Reshaping a minibinder for a bacterial heme-binding protein

The starting design is an 80-residue binder with four helices, set against a heme-binding protein from Pseudomonadota.

Target: MTGRSRLFGGLALAVMLPATGANAAQELTLDMAETMADACYARAVEAGWLPVNITILDDGGNLKYFRRMDDAFIGSIQISQLKAKTSAMLPFSTRFVGDEIAYKDPAKPHGIQHVPGVVVFPGGLPIKLADGTPIGSIGISGATADQDEECAQAAIDAIADALQ

Starting binder: SEEVEKLVAYLLNGEFEEFIELAKELGLDREDAYDILDIAANILQKLLQKYEELDEEFREEFMEEYEEAAEEAIEEYLSQ

A model of the two together, with the target as the first chain:
């Protein structure tokens, strides 16, 4: 019988440490995107809104998920994409960009118009972790702008736990 | 600290009312409020550089308008 130091106990504790440098990367998964779209879809149906197009982009601004409700206007497909892209590039709601940036000073021309396709009315939201890190964006179009934004917010609220 | 992270996140989200509410709770002074804005603005400036669609002139104009909006909120808070 050999007495052993407790150094192996310290080694066992080191093995219990989480993997260093590997953040469980908080990425926008397909399951999250589907949950978001389901929540917006359900909100729009419950409220009796006109049908919408739902665009969800990843943190690179690339298409992650798209859902068109039956009878949603074809013209609003591209608008939903532009709203999502705007909130990806300018990681704020498209309402904030409109209200606080584009139209804040009516005596000054809208500098934001230098970027083609930037949308400055509600319906685009960034998808962010609790610390403000953007991981994607969502754009909704087909109902009123306020209703589009409410749909986008319902989608984000549906994955709030995953964004912590 | 967790409070600083929340304050920065509120500014990064454009949630100025939420920023003001927490600032009041914490008793932030002018120096602290502007230090937090500097942190948020630096992060945002880096985020805007991610997309080539946003040229330097646009990024500068956007940052100017954003900081003006945030400063207006901070000054409204401090005037109370």
């Amino acid at each position: 019988m050999t007495g052993r130091s407790r150094l192996f106990g310290g080694l066992a504790l080191a093995v219990m440490l989480p993997a260093t440098g590997a953040n469980a990367a908080q990425e926008l998964t397909l399951d999250m995107a589907e949950t978001m779209a389901d929540a917006c879809y359900a909100r729009a149906v419950e409220a009796g809104w006109l049908p919408v197009n739902i665009t969800i982009l990843d943190d690179g601004g690339n298409l992650k998920y798209f859902r068109r409700m039956d009878d949603a206007f074809i013209g609003s497909i591209q608008i939903s994409q532009l709203k999502a892209k705007t909130s990806a590039m300018l990681p704020f709601s498209t309402r904030f960009v409109g209200d606080e940036i584009a139209y804040k000073d009516p005596a000054k021309p809208h500098g934001i118009q230098h970027v083609p396709g930037v949308v400055v009315f509600p319906g685009g939201l960034p998808i962010k972790l609790a610390d403000g890190t953007p991981i994607g964006s969502i754009g909704i179009s087909g109902a009123t702008a306020d209703q589009d934004e409410e749909c986008a917010q319902a989608a984000i609220d549906a994955i709030a736990d995953a964004l912590q | 600290s967790e409070e600083v992270e929340k304050l920065v996140a509120y500014l990064l989200n454009g949630e100025f009312e939420e920023f003001i509410e927490l600032a009041k709770e914490l008793g932030l002074d002018r120096e602290d409020a502007y230090d937090i804005l500097d942190i948020a603005a630096n992060i945002l400036q880096k985020l805007l550089q991610k997309y080539e669609e946003l040229d330097e002139e646009f990024r500068e104009e956007f940052m100017e308008e954003y900081e003006e909006a945030a400063e207006e909120a901070i000054e409204e808070y401090l005037s109370q």

The binder's third helix, the following loop and its fourth helix gather around the target's Met89, Leu90, Pro91 and Phe92. Its first helix reaches target Lys128, and its second meets Phe96. Structures and outcomes here are all computed, and no affinity has been measured. Each trial makes replacements in the incumbent, the best binder so far.

1. May I ask whether leucine 44 to tyrosine, tyrosine 66 to leucine and alanine 69 to glutamate favour binding? No, they are predicted to be strongly unfavourable, and no reliable complex emerges. In the incumbent, Leu44 and Tyr66 meet target Phe92 from the third and fourth helices. Resizing both may spoil that fit, while Glu69 risks repulsion from target Glu100.

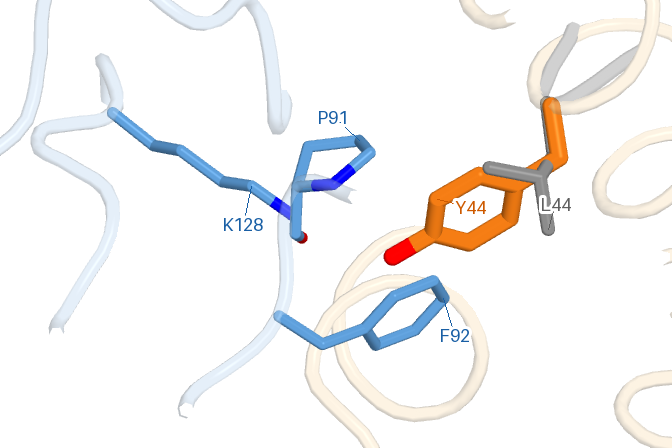
Leucine 44 to tyrosine near target Pro91 and Phe92, with the old side chain gray, the new orange and target residues blue. Only one of the repeated predictions is pictured each time, with dashes for its possible hydrogen bonds; a bond that most other predictions lack is treated as absent in the text.

2. Briefly, what do alanine 9 to asparagine, phenylalanine 62 to aspartate and tyrosine 66 to isoleucine do? They greatly impair predicted binding, leaving the binder's placement uncertain. Phe62, in the fourth helix, normally rests against target Leu90, Phe92 and Ile101. Burying a charge there is probably costly, although the other replacements may contribute.

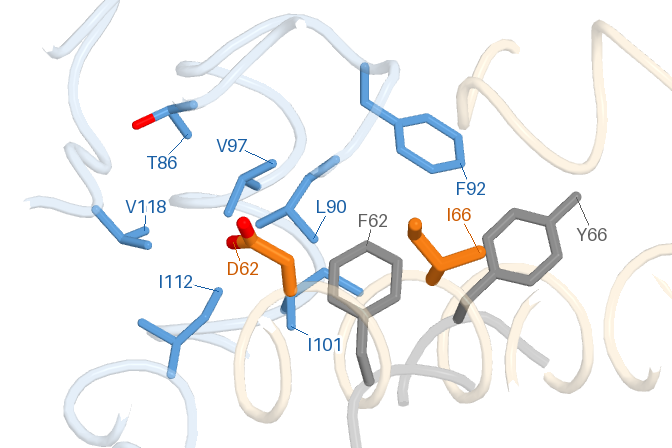
Phenylalanine 62 to aspartate and tyrosine 66 to isoleucine near target Leu90, Phe92 and Ile101.

3. Tell me, do glycine 14 to tyrosine and tyrosine 51 to tryptophan affect binding? They seem to: predicted binding weakens sharply, with no dependable arrangement. The binder's loop residue Tyr51 lies against target Gly60, Gly61, Ala88 and Met89, where tryptophan may not fit. Gly14, in an earlier loop, only grazes target Phe92 and Phe96, but may lack room for a ring.

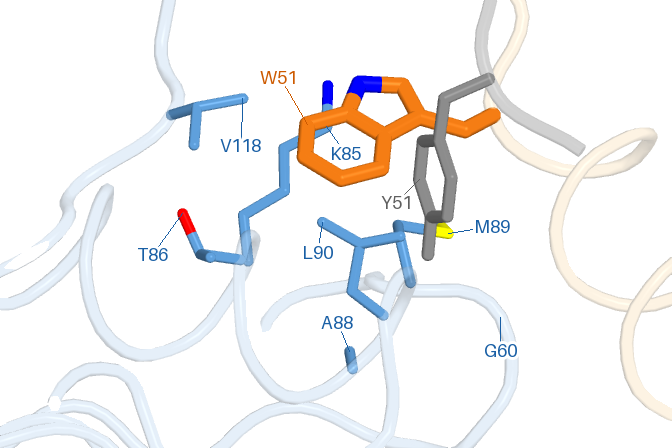
Tyrosine 51 to tryptophan near target Gly60, Ala88 and Met89.

4. Is the binder worse after phenylalanine 16 to tyrosine and glutamate 57 to tyrosine? Yes, it is predicted to bind worse. Position 16, in the second helix, keeps its contact with target Phe96, and position 57, in the fourth, has no lasting contact either way. The contacts do not explain the loss.

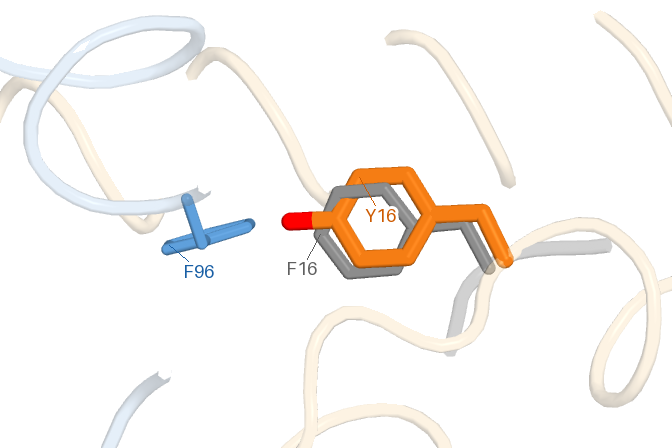
Phenylalanine 16 to tyrosine beside target Phe96.

5. Is complex formation favoured or disfavoured by leucine 44 to phenylalanine and phenylalanine 62 to threonine? Heavily disfavoured in the prediction, which cannot settle on a complex. Both original side chains touch target Phe92. Small, polar threonine would cover less of that oily patch, and a ring at 44 might crowd target Pro91.

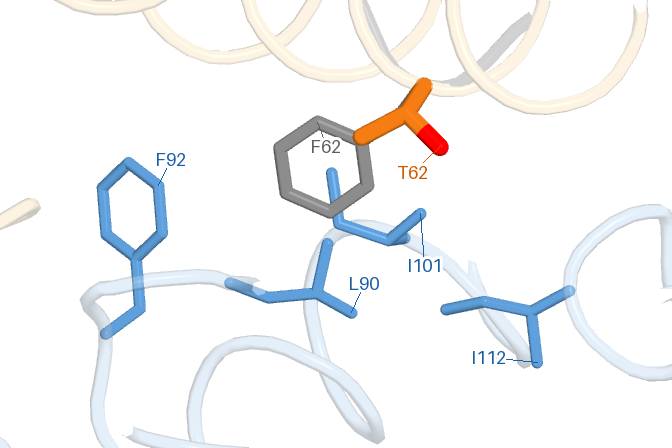
Phenylalanine 62 to threonine near target Leu90, Phe92, Ile101 and Ile112.

6. Could you say whether leucine 44 to isoleucine and glutamate 61 to glutamine are favourable? They are predicted to be neutral. Ile44 keeps target Phe92 but loses Pro91. In the fourth helix, Gln61 only brushes the target, while Glu65 gains contact with target His110. Keeping the size and oiliness of position 44 appears tolerable here.

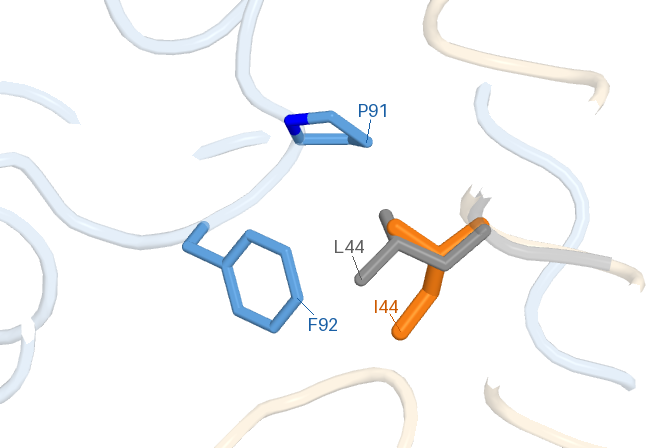
Leucine 44 to isoleucine beside target Pro91 and Phe92.

7. In short, what of leucine 12 to histidine and lysine 50 to methionine? They severely impair predicted binding, and no trustworthy placement remains. The incumbent's Lys50, in the third helix, hydrogen-bonds to the backbone of target Asp59, which methionine's side chain cannot do. Leu12, in the first helix, bonds to target Lys128 through its backbone, so histidine's effect is harder to judge.

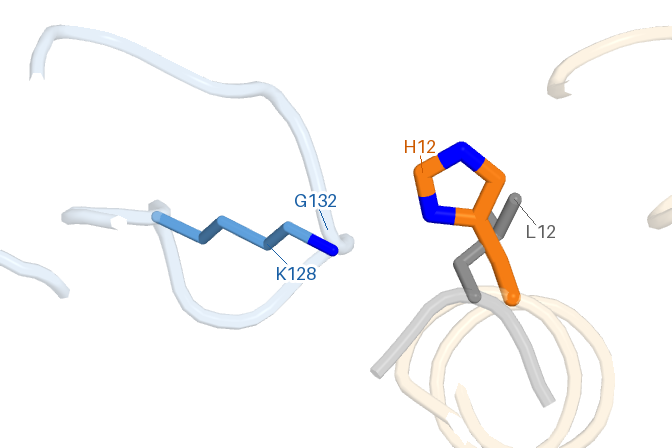
Leucine 12 to histidine near target Lys128 and Gly132.

8. Do leucine 44 to isoleucine, glutamate 53 to proline and leucine 54 to tryptophan affect binding? Apparently so: predicted binding weakens greatly, without a credible complex. Ile44 is tolerated in trial 6, so suspicion falls on the binder's loop. Proline cannot keep Glu53's salt bridge to target Lys85, and tryptophan may overfill Leu54's place against target Met89, Leu90 and Val115.

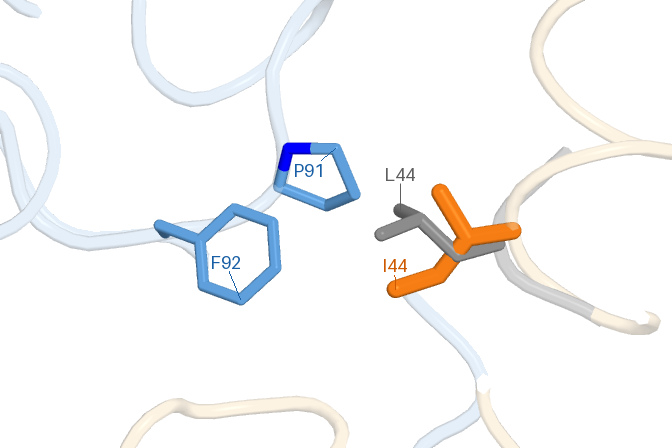
Leucine 44 to isoleucine near target Pro91 and Phe92.

9. Do asparagine 13 to glutamine, tyrosine 51 to phenylalanine and leucine 54 to methionine make a worse binder? Yes, predicted binding is worse. Gln13 touches target Lys128 without the former hydrogen bond. Phe51 stays in place but, lacking a hydroxyl, loses the bonds to the backbone of target Asp59 and Gly61. Met54 lets go of target Val115. Which loss matters is unresolved.

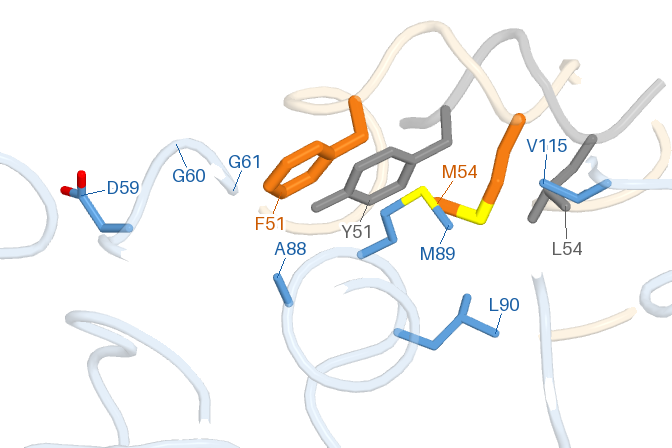
Tyrosine 51 to phenylalanine and leucine 54 to methionine near target Asp59, Gly61, Met89 and Val115.

10. Is the complex favoured or disfavoured by leucine 48 to phenylalanine, glutamate 61 to leucine and tyrosine 66 to phenylalanine? Strongly disfavoured, by prediction. Phe48 retains target Leu90 and Leu61 gains His110, but Phe66 loses target Phe96 and the binder's Phe58 loses Leu90. Perhaps the larger ring in the third helix displaces its neighbour from Leu90.

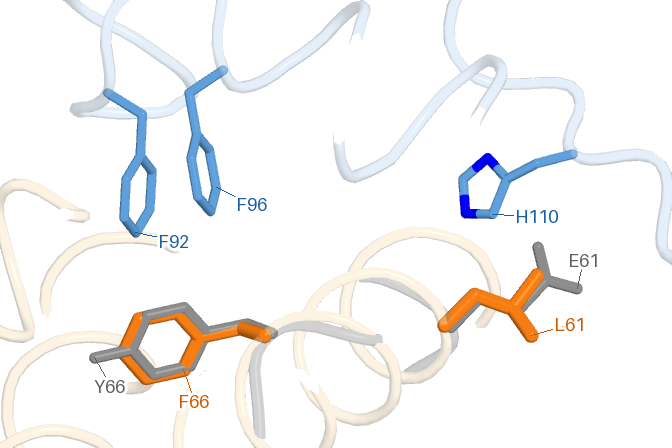
Tyrosine 66 to phenylalanine and glutamate 61 to leucine near target Phe92, Phe96 and His110.

11. Would you call leucine 44 to glutamine, leucine 48 to tryptophan and glutamate 61 to threonine favourable? No, they are computed to be highly unfavourable, with the binder's position unresolved. Glutamine would bring polarity to target Pro91 and Phe92, and tryptophan considerable bulk to Leu90. Either could upset the fit the leucines provide.

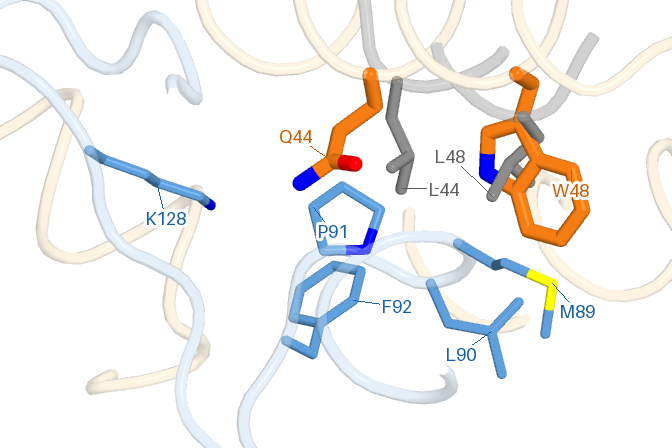
Leucine 44 to glutamine and leucine 48 to tryptophan near target Leu90, Pro91 and Phe92.

12. Briefly, how do leucine 11 to phenylalanine, leucine 12 to alanine and leucine 47 to tyrosine bear on binding? They have essentially no predicted effect. Tyr47, in the third helix, keeps target Pro91 and Pro134 and adds a hydrogen bond to Ala88's backbone. However, the binder shifts: position 12 loses its bond to target Lys128, Leu54 leaves target Leu90 and Tyr66 leaves target Phe96. Gains and losses may cancel.

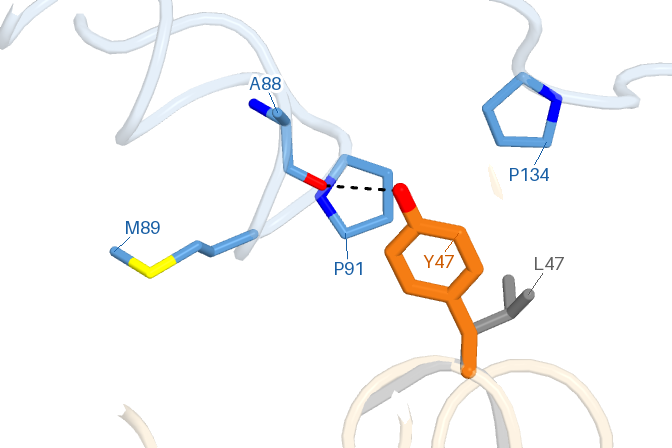
Leucine 47 to tyrosine near target Ala88, Pro91 and Pro134.

13. Tell me, is binding affected by phenylalanine 58 to tryptophan and glutamate 68 to threonine? It seems so: predicted binding falls steeply, and the modelled complex is unreliable. Both lie in the fourth helix. Glu68 merely skims target Lys104, whereas Phe58 nestles among target Leu90, Ile112 and Val115, making an oversized ring the likelier culprit.

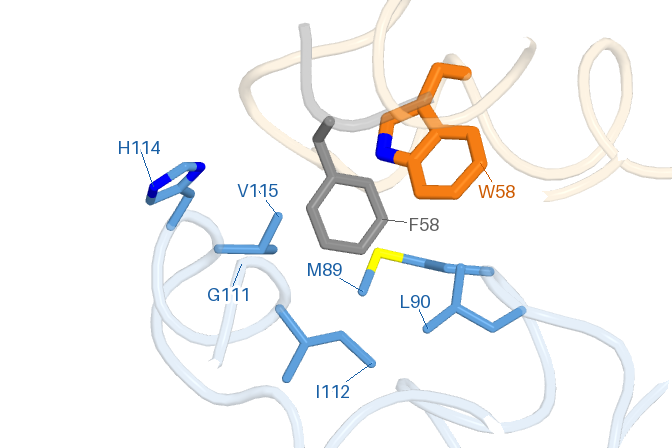
Phenylalanine 58 to tryptophan near target Leu90, Ile112 and Val115.

14. Is the binder worse with asparagine 13 to tyrosine, leucine 44 to valine and phenylalanine 58 to isoleucine? Yes, it is expected to bind far worse, and finds no convincing position. The smaller side chains may leave gaps over target Pro91 and Leu90, and tyrosine may not reproduce Asn13's hydrogen bond to target Lys128.

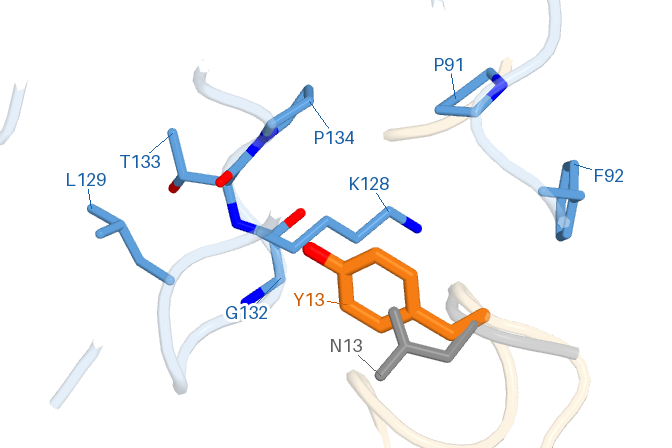
Asparagine 13 to tyrosine near target Lys128, Gly132 and Pro134.

15. Is complex formation favoured or disfavoured by leucine 26 to tyrosine, leucine 47 to histidine and tyrosine 51 to phenylalanine? Favoured, in the prediction, and all three enter the incumbent. His47 preserves contact with target Pro91 and Pro134 while hydrogen-bonding to Ala88's backbone. Phe51 gives up the tyrosine's bonds but stays against target Gly60, Ala88 and Met89. Tyr26, in the second helix, makes no lasting target contact. Histidine's bond may help, but Tyr47 makes one too without a net gain, so credit stays with the combination.

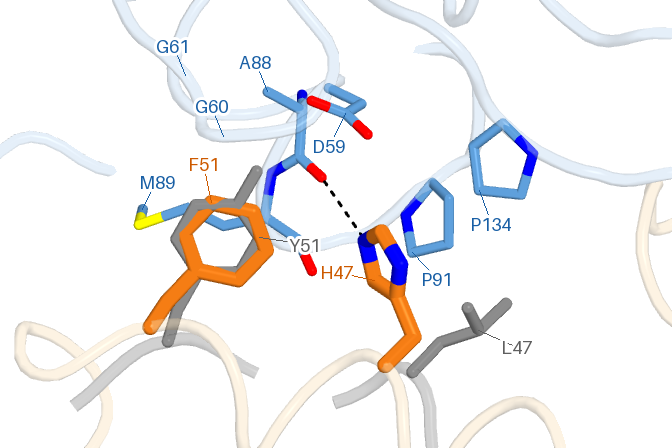
Tyrosine 51 to phenylalanine and leucine 47 to histidine near target Gly60, Ala88, Pro91 and Pro134.

16. May I ask whether alanine 9 to tyrosine, leucine 44 to methionine and glutamate 53 to tyrosine are favourable? No, they are predicted to be very unfavourable. Met44 keeps its contacts, but Tyr53 forfeits the salt bridge to target Lys85. Tyr9, in the first helix, trades target Asp131 for Lys128 and Gly132. The binder shifts, perhaps pushed by that bulk, and loses Leu48's contact with target Leu90 and Lys50's bond to target Asp59.

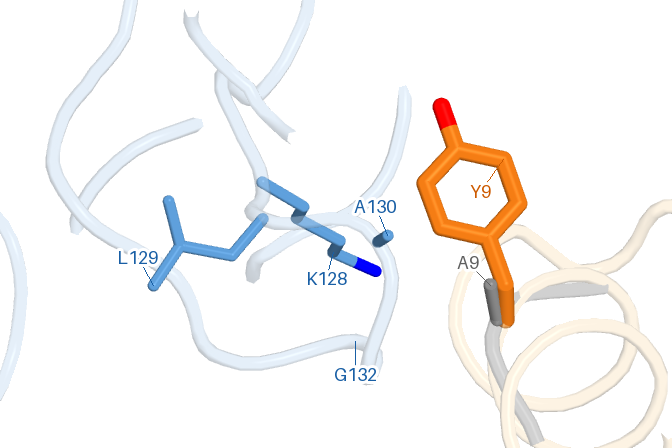
Alanine 9 to tyrosine near target Lys128, Ala130 and Gly132.

17. In brief, what do glutamate 65 to alanine and alanine 69 to leucine do? They improve predicted binding, and both join the incumbent. In the fourth helix, Ala65 keeps target Ile101 while surrendering a hydrogen bond to His110. Ala69 scarcely reached the target, but Leu69 lies against its Glu100, Ile101 and Lys104. Fuller nonpolar cover of Ile101 and the neighbouring side-chain stems plausibly outweighs the lost bond.

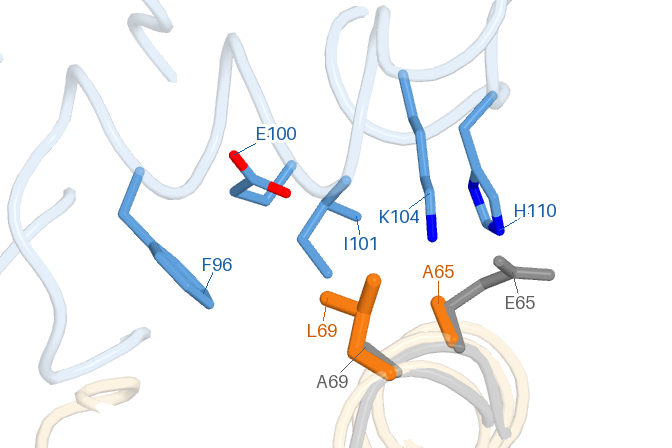
Alanine 69 to leucine and glutamate 65 to alanine near target Glu100, Ile101, Lys104 and His110.

18. Do asparagine 13 to methionine, asparagine 42 to glutamate and glutamate 52 to proline affect binding? They do not appear to in the prediction, so the incumbent stays. Met13 exchanges the hydrogen bond to target Lys128 for contact with Ala130, suggesting that bond is replaceable. Positions 42 and 52, in the third helix and the following loop, make no persistent target contact.

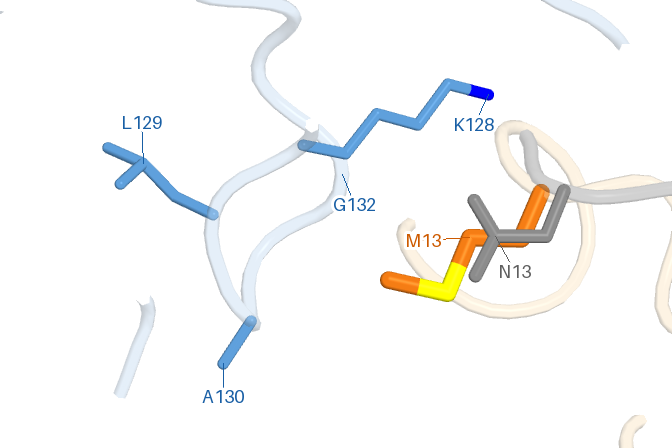
Asparagine 13 to methionine near target Lys128 and Ala130.

The best design comes from trial 17 and carries Tyr26, His47, Phe51, Ala65 and Leu69. Its interface is confidently modelled, and its predicted binding is far better than the starting design's.

Final binder: SEEVEKLVAYLLNGEFEEFIELAKEYGLDREDAYDILDIAANILQKHLQKFEELDEEFREEFMEAYEELAEEAIEEYLSQ

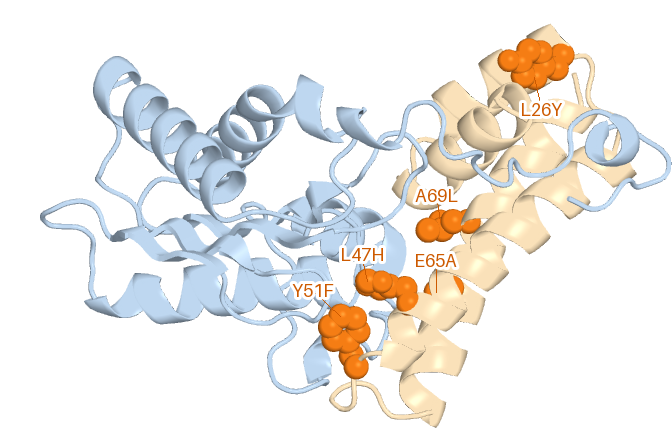
The final complex, with the target pale blue, the binder pale orange and side chains that differ from the start as orange spheres.

What does this target want? The predictions favour closely fitted nonpolar side chains over its Met89 to Phe92 stretch and nearby Ile101 and Ile112. On the binder, that means leucine or isoleucine at 44, leucine at 48 and 54, and rings at 51, 58, 62 and 66. They also favour histidine at 47, bonded to the target's backbone, and alanine at 65 paired with leucine at 69. At the rim, the best designs retain Lys50, Glu53 and Glu72, facing target Asp59, Lys85 and Lys104.

The predictions discourage tryptophan at binder positions 48, 51, 54 and 58, small polar or charged residues at 62, and bulk at 9. Because every trial combines replacements, these preferences for individual positions remain inferences.